Mutating a nanobody against a Bernalvirus minor tail protein

The target was the minor tail protein of Bernalvirus, possibly just one domain of it. Its binding site lay mostly on beta strands, where hydrophobic and charged side chains sit close together. The binder was a 124-residue nanobody. Every structure and binding outcome here was computed, and none was measured.

Target sequence: MSLKTFKQDPTARLDYPVDWSAYLEPGDSIATATARTDTPGDGFTVEDPVALLEDTTIVWIATNNAALGTYTVSVHIVTVAGREDERSIKIQVTEQ

Starting nanobody: QVQLVESGGGLVQTGDSLRLSCAASGRSLSDYITGWFRQAPGKERELVAAILSHPHFRYYADFAKGRFTISRDNAKNMLYLRMSSLKPEDTAVYYCAAADTKNGTFKRYNIDYWGQGTQVTVSS

Predicted structure:
Amino acid sequence: MSLKTFKQDPTARLDYPVDWSAYLEPGDSIATATARTDTPGDGFTVEDPVALLEDTTIVWIATNNAALGTYTVSVHIVTVAGREDERSIKIQVTEQ
Amino acid sequence: QVQLVESGGGLVQTGDSLRLSCAASGRSLSDYITGWFRQAPGKERELVAAILSHPHFRYYADFAKGRFTISRDNAKNMLYLRMSSLKPEDTAVYYCAAADTKNGTFKRYNIDYWGQGTQVTVSS
Repeated sequence: MSLKTFKQDPTARLDYPVDWSAYLEPGDSIATATARTDTPGDGFTVEDPVALLEDTTIVWIATNNAALGTYTVSVHIVTVAGREDERSIKIQVTEQ
Repeated sequence: QVQLVESGGGLVQTGDSLRLSCAASGRSLSDYITGWFRQAPGKERELVAAILSHPHFRYYADFAKGRFTISRDNAKNMLYLRMSSLKPEDTAVYYCAAADTKNGTFKRYNIDYWGQGTQVTVSS
């Protein structure tokens, strides 16, 4: 299954959900979450902290006139039961 | 600062529908995680539904799925909750809520702005 790709204008600041409900065992929950970009680019900002809504992590990304192109953003969680996993999304910085 | 005012609550019968409104002033709701909570007598305030700005993500608690719809009108700075097939268990005070993303978790104790609440009472 290919990574979900989202388009974002070079000057935008938008929130992106990542749903972990299929990963989490019954009774388990997200304890911590972090995010980063694996694609270097001046201005492309993955904001701290990652927000949490139940089993969904919410990542705010500001593009700050970063170069046009596709950026990979990875979200890492640690659950209360001590499990860890990582999901990635792609952000295509492009003029709309 | 954001100020939130709920309206649309009332006394209804089992099976009825009701639409709650939340008028925001000050800042745009699109800058926040926004949603509805409810508090039944003797219970803690619990999340009902939440909405994000992009990509139009909507979350519903299990009890709300299939019966409730959250929506937001950014031009009017309004948040809505349409409730259908209401049951006596839905009786509660319903609160509009908004939280800054830097609070980390969208839970009752991390909410920056609450409305005053609107009572919904569903009779059998």

Numbering runs sequentially along each chain and follows no antibody scheme. In the starting model, CDR2 lay across target D15, P17, L53 and I58, while CDR3 touched target W60 and paired with the backbone of target L52. Each round mutated the parent, meaning the best nanobody so far.

Round 1 made R58->P in CDR2, where the arginine had no lasting contact with the target. The mutation was expected to leave affinity about the same, and the parent was kept. Proline made no steady contact either, which probably explains the tolerance, although binder I33 newly rested on target I58.

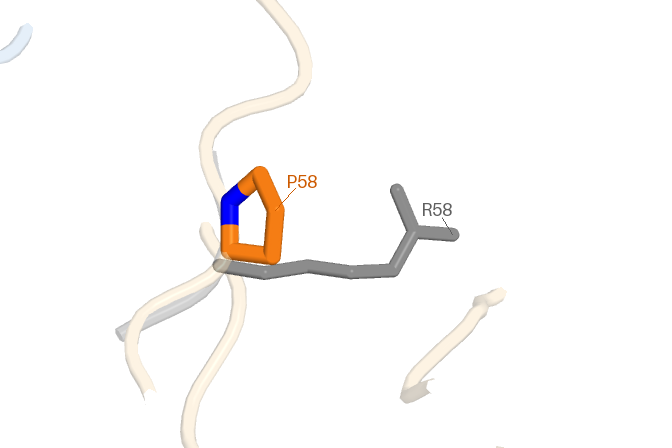
R58->P, with no target residue near enough to draw; close-ups show old side chains in gray, new ones in orange and target residues in blue. Here and below, any dashes link polar atoms that lie close in one sampled model; a bond that most other predictions lack is treated as absent in the text.

Round 2 combined A50->S and Y59->H in CDR2. Both original residues lay against target L53, and the tyrosine also reached target E54. In the prediction, the pair seemed to hurt binding and was dropped. The variant could not be placed reliably on the target. More polar side chains may cover a leucine poorly, but either mutation could have been responsible.

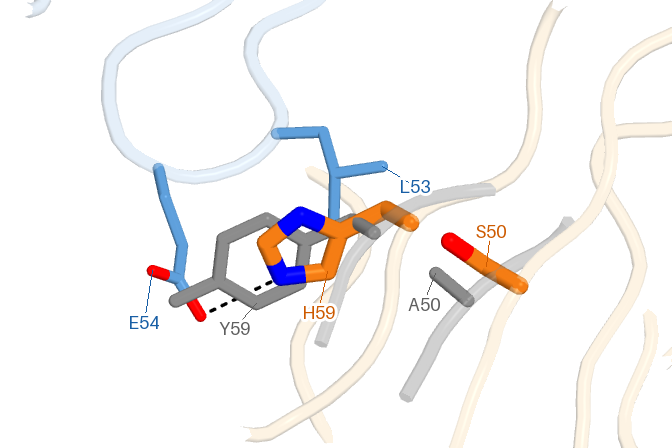
A50->S and Y59->H beside target L53 and E54.

Round 3 paired P55->S with F57->Y in CDR2. The proline touched target F6 and P17, and the phenylalanine touched target P17 and T56. As modelled, this mutant looked like an improvement, and it became the parent. S55 gave up F6 but stayed on P17. Y57 kept the old ring's contacts and added a hydrogen bond to T56, while binder D31 gained a salt bridge with target R13. The new polar contacts plausibly helped, though the credit cannot be divided between the mutations.

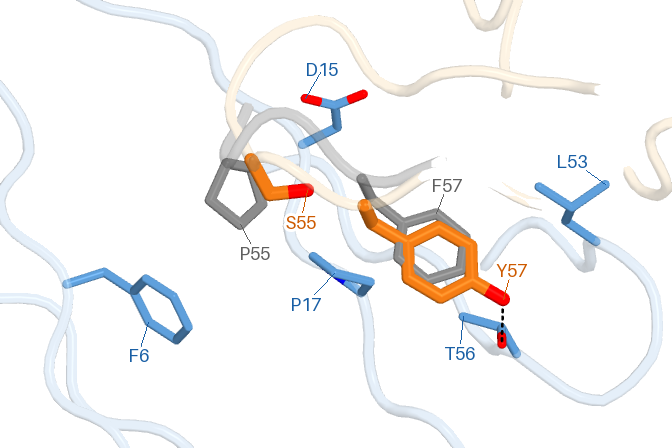
P55->S and F57->Y with target F6, D15, P17, L53 and T56.

Round 4 tried S53->K in CDR2 and D100->W in CDR3. The serine had a backbone hydrogen bond with target D15, and the aspartate had no steady target contact. Predicted binding favored the parent by a wide margin, and the variant had no dependable pose. Lysine might seem a natural partner for D15, but it may have been too long for this spot, or the bulky tryptophan may have disturbed CDR3.

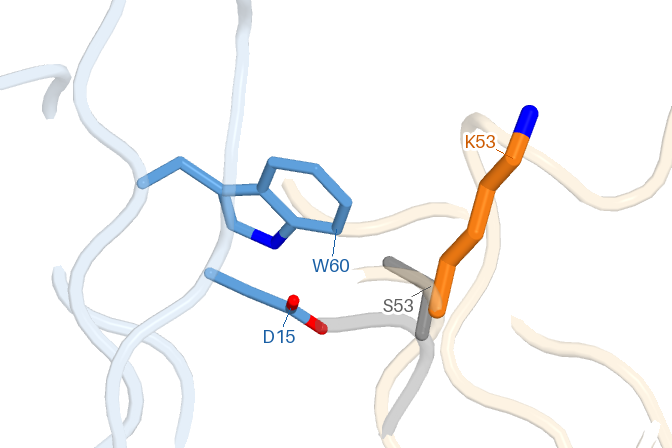
S53->K near target D15 and W60.

Round 5 introduced K102->I and F106->K in CDR3. K102 only grazed target P49, whereas F106 leaned on target L53 and hydrogen-bonded to target L52, backbone to backbone. The computed call was much worse, so the parent stayed. No trustworthy pose emerged. Putting a charge in place of a ring that covered a leucine is the likelier cause, though it was not tested alone.

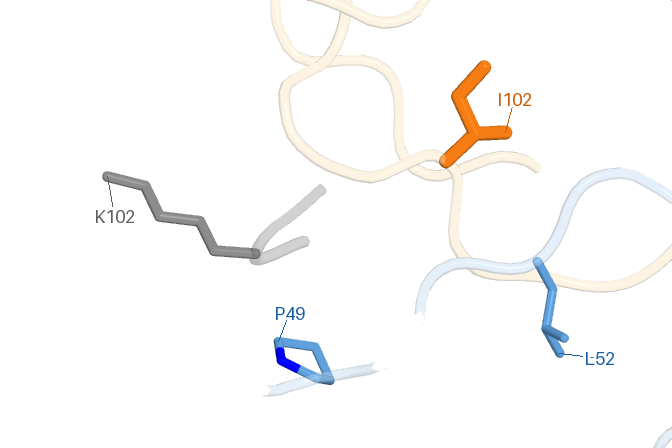
K102->I near target P49 and L52, with the variant laid onto the parent's pose.

Round 6 made S53->N and T101->I. S53 still had its backbone bond with target D15, and T101 in CDR3 both touched and hydrogen-bonded to target W60. The model reported impaired binding, and neither mutation was kept. N53 hardly reached D15, and neighboring binder H54 lost its own backbone bond to that residue. I101 still touched W60 but had no hydroxyl to bond with it. Either loss could account for the decline.

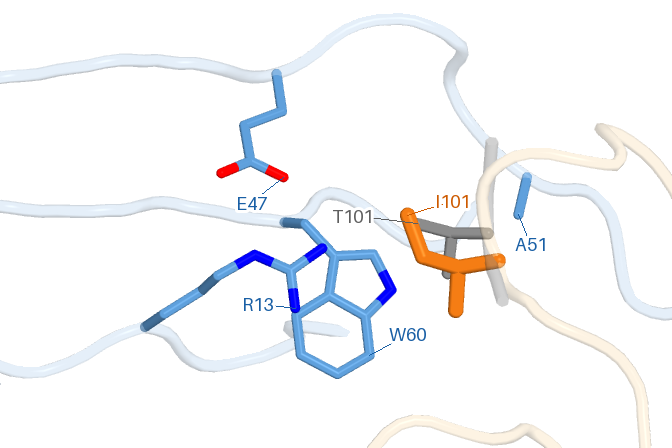
T101->I with target R13, E47, A51 and W60.

Round 7 tested S30->P in CDR1, where the serine just brushed target W60. The mutation was expected to lower affinity and was discarded. Proline brushed W60 in the same way, so the contacts do not explain the result.

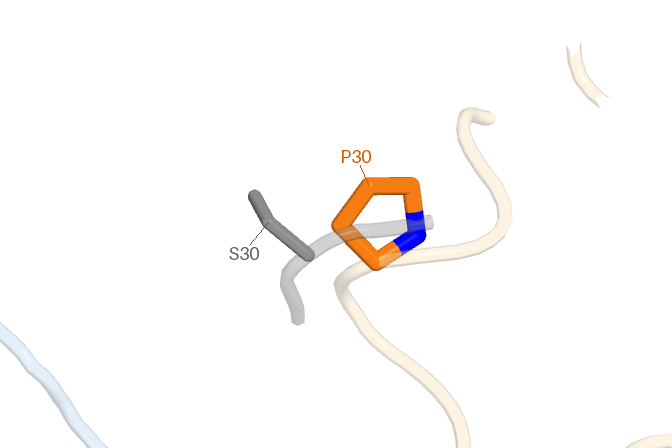
S30->P, with no target residue close enough to be drawn.

Round 8 joined T34->M in CDR1 with S53->P in CDR2. T34 made no steady target contact, and S53 had its backbone bond with target D15. Together they seemed to help predicted binding, giving a new parent. M34 also stayed off the target. P53 lost the hydrogen bond but nestled against target D15 and W60, while binder S55 gained a hydrogen bond to D15 and binder D31 reached W60. Proline may have held the loop in a favorable shape, though an indirect effect of methionine cannot be excluded.

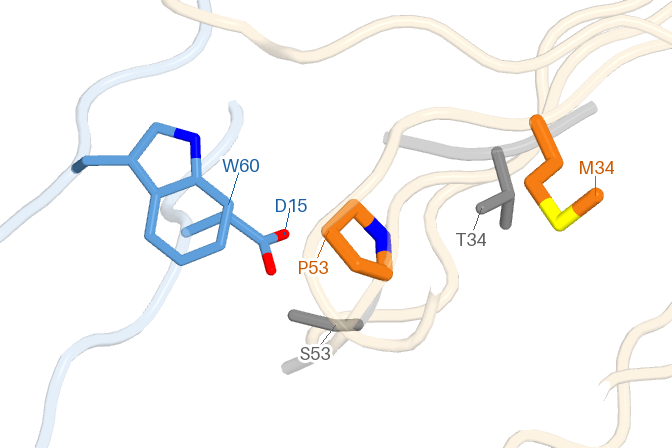
T34->M and S53->P, with target D15 and W60.

Round 9 made D31->K in CDR1 and P53->K. D31 formed the salt bridge with target R13 and touched target W60, and P53 sat against target D15 and W60. In the model, the mutant looked like a long step backward and was set aside. Its pose was uncertain. K31 would face a like charge in R13, and lysine at 53 had already featured in a poor variant, so both were suspects.

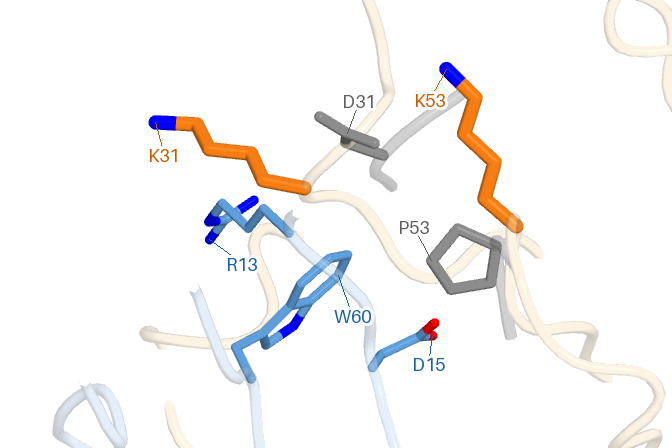
D31->K and P53->K beside target R13, D15 and W60.

Round 10 tested Y57->V alone. In the current parent, the tyrosine lay on target P17 and T56 and hydrogen-bonded to target D19 and T56. The predicted advantage went heavily to the parent, which was retained. Valine kept only the P17 contact. It was probably too short to span this patch, and it had no hydroxyl for the polar partners.

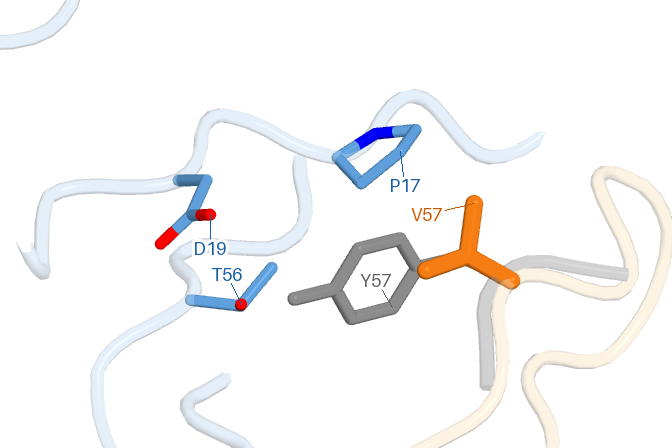
Y57->V with target P17, D19 and T56.

Round 11 tried S55->D. The serine touched target P17 and hydrogen-bonded to target D15 through both backbone and side chain. The prediction came out far worse, and serine stayed. Aspartate lost those bonds and scarcely met either residue, most likely because its negative charge was repelled by D15.

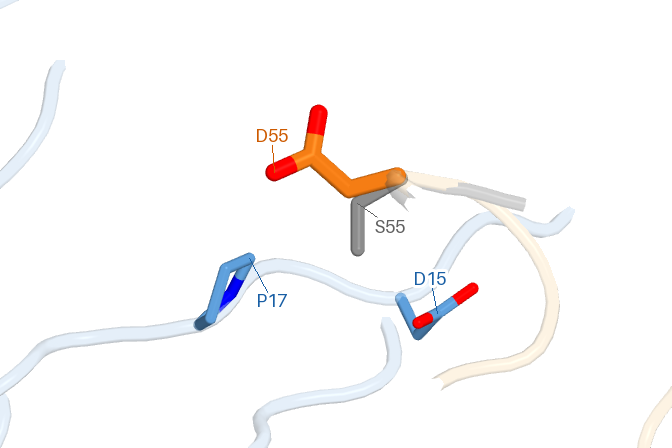
S55->D next to target D15 and P17.

Round 12 combined L52->F and H54->Y in CDR2. Binder L52 rested on target P17 and I58. H54 touched target L14, D15 and W60 and had a backbone bond with D15. Modelled binding was severely impaired, so the pair was rejected. No convincing pose was found. Both replacements were larger, which suggests crowding at one or both positions.

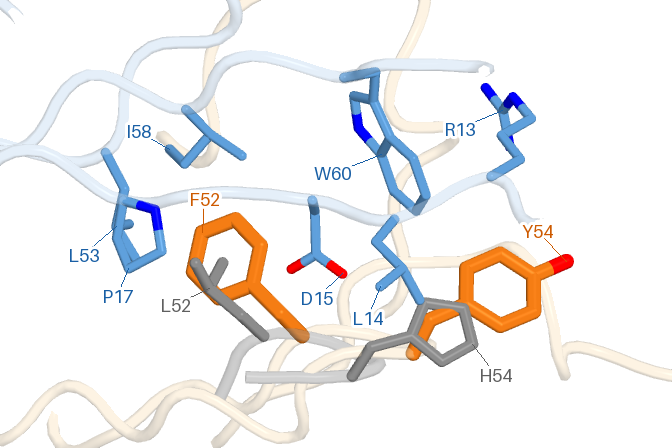
L52->F and H54->Y among target R13, L14, D15, P17, L53, I58 and W60.

Round 13 made F106->P, replacing the CDR3 residue that covered target L53 and paired with the backbone of target L52. This was expected to lower affinity sharply and was not carried forward. Proline was left with only glancing contact. Binder G104 also lost its backbone bond with target L52, and binder D31 left target W60, although binder L52 gained contact with target D15. Proline lacks both a backbone NH and an aromatic ring, so it probably undid the pairing and uncovered L53 at once.

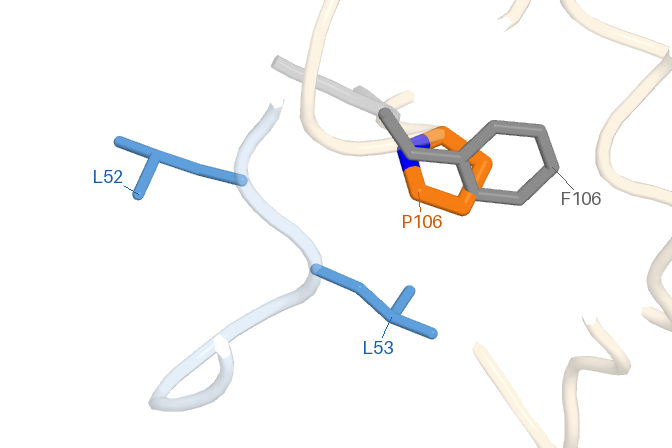
F106->P beside target L52 and L53.

Round 14 paired S55->R with K102->S. S55 was hydrogen-bonded to target D15 and touched target P17, while K102 skimmed target P49. The pair seemed to hurt modelled binding, and the parent stood. S102 skimmed P49 as before. R55 touched target D15, Y16 and P17 and hydrogen-bonded to Y16 and the backbone of target K7, but it formed neither a hydrogen bond nor a salt bridge with D15. Its longer reach apparently did not replace serine's close fit, though S102 may have contributed.

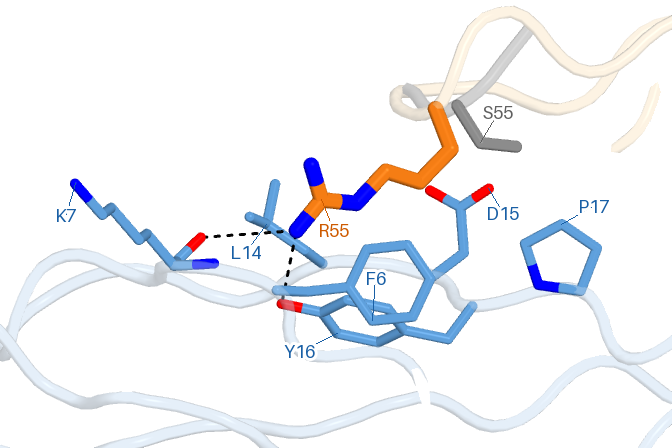
S55->R with target F6, K7, L14, D15, Y16 and P17.

Round 15 made P53->D and K102->P. P53 lay against target D15 and W60, and K102 was barely in reach of target P49. The computed result looked like a major setback, and both were dropped. The pose was unreliable. An aspartate beside D15 could have been repelled, and proline could have distorted CDR3.

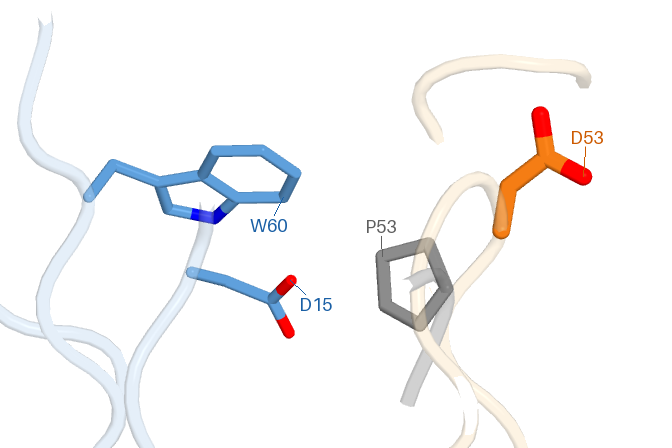
P53->D near target D15 and W60.

Round 16 tested H54->T. The histidine touched target L14, D15 and W60, with a backbone bond to D15. The predicted advantage went to the variant, which became the parent. Threonine kept the backbone bond and the contacts with L14 and W60, and added hydrogen bonds to the backbone and side chain of D15. Its compact shape and hydroxyl probably suited the pocket, consistent with the poor showing of the variant carrying tyrosine here.

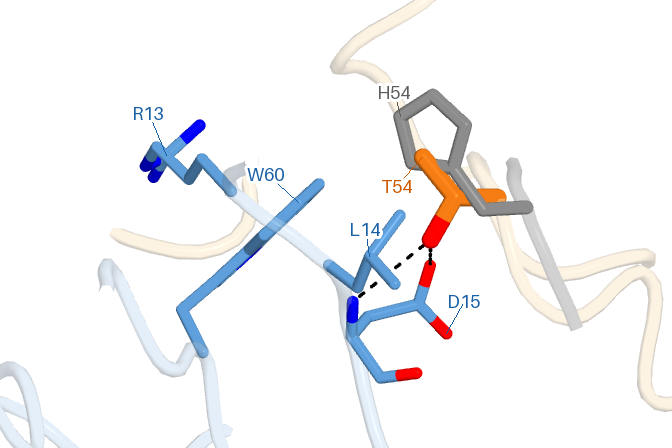
H54->T with target R13, L14, D15 and W60.

The best design overall carried T34->M, S53->P, H54->T, P55->S and F57->Y. It was predicted to bind far better than the starting nanobody, with a confidently modelled interface.

Final nanobody: QVQLVESGGGLVQTGDSLRLSCAASGRSLSDYIMGWFRQAPGKERELVAAILPTSHYRYYADFAKGRFTISRDNAKNMLYLRMSSLKPEDTAVYYCAAADTKNGTFKRYNIDYWGQGTQVTVSS

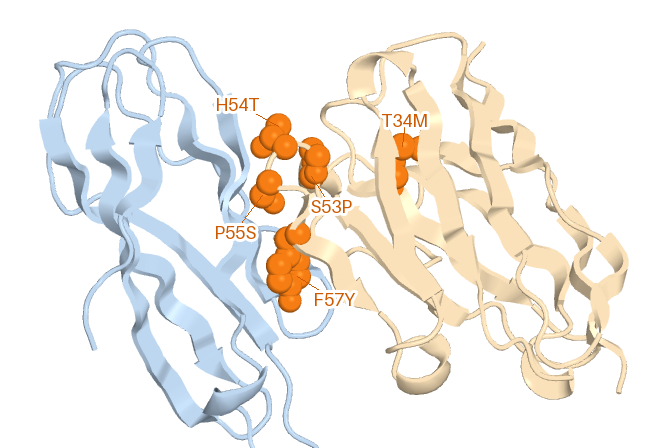
The final complex, with the target in pale blue, the binder in pale orange and side chains that differ from the start as orange spheres.

For this target, the predictions favor surrounding target D15 with small, uncharged hydrogen-bonding residues, namely binder T54 and S55, next to a compact P53 against target W60. They favor tyrosine at binder 57 to span target P17 and T56, and the best model keeps binder L52 on target P17 and I58. Binder A50, Y59 and F106 provide hydrophobic cover for target L53. In CDR3, binder G104 and F106 pair with the backbone of target L52, and the T101 hydroxyl bonds to target W60. At the edges, binder D31 and K107 supply opposite charges for target R13 and E54.

The predictions argue most directly against aspartate at binder 55, a short side chain such as valine at 57, and proline at 30 or 106. With less certainty, since these mutations came in pairs, they also disfavor charges at 53 and 106, positive residues at 31 and 55, larger side chains at 52 and 54, more polar ones at 50 and 59, and loss of the hydroxyl at 101.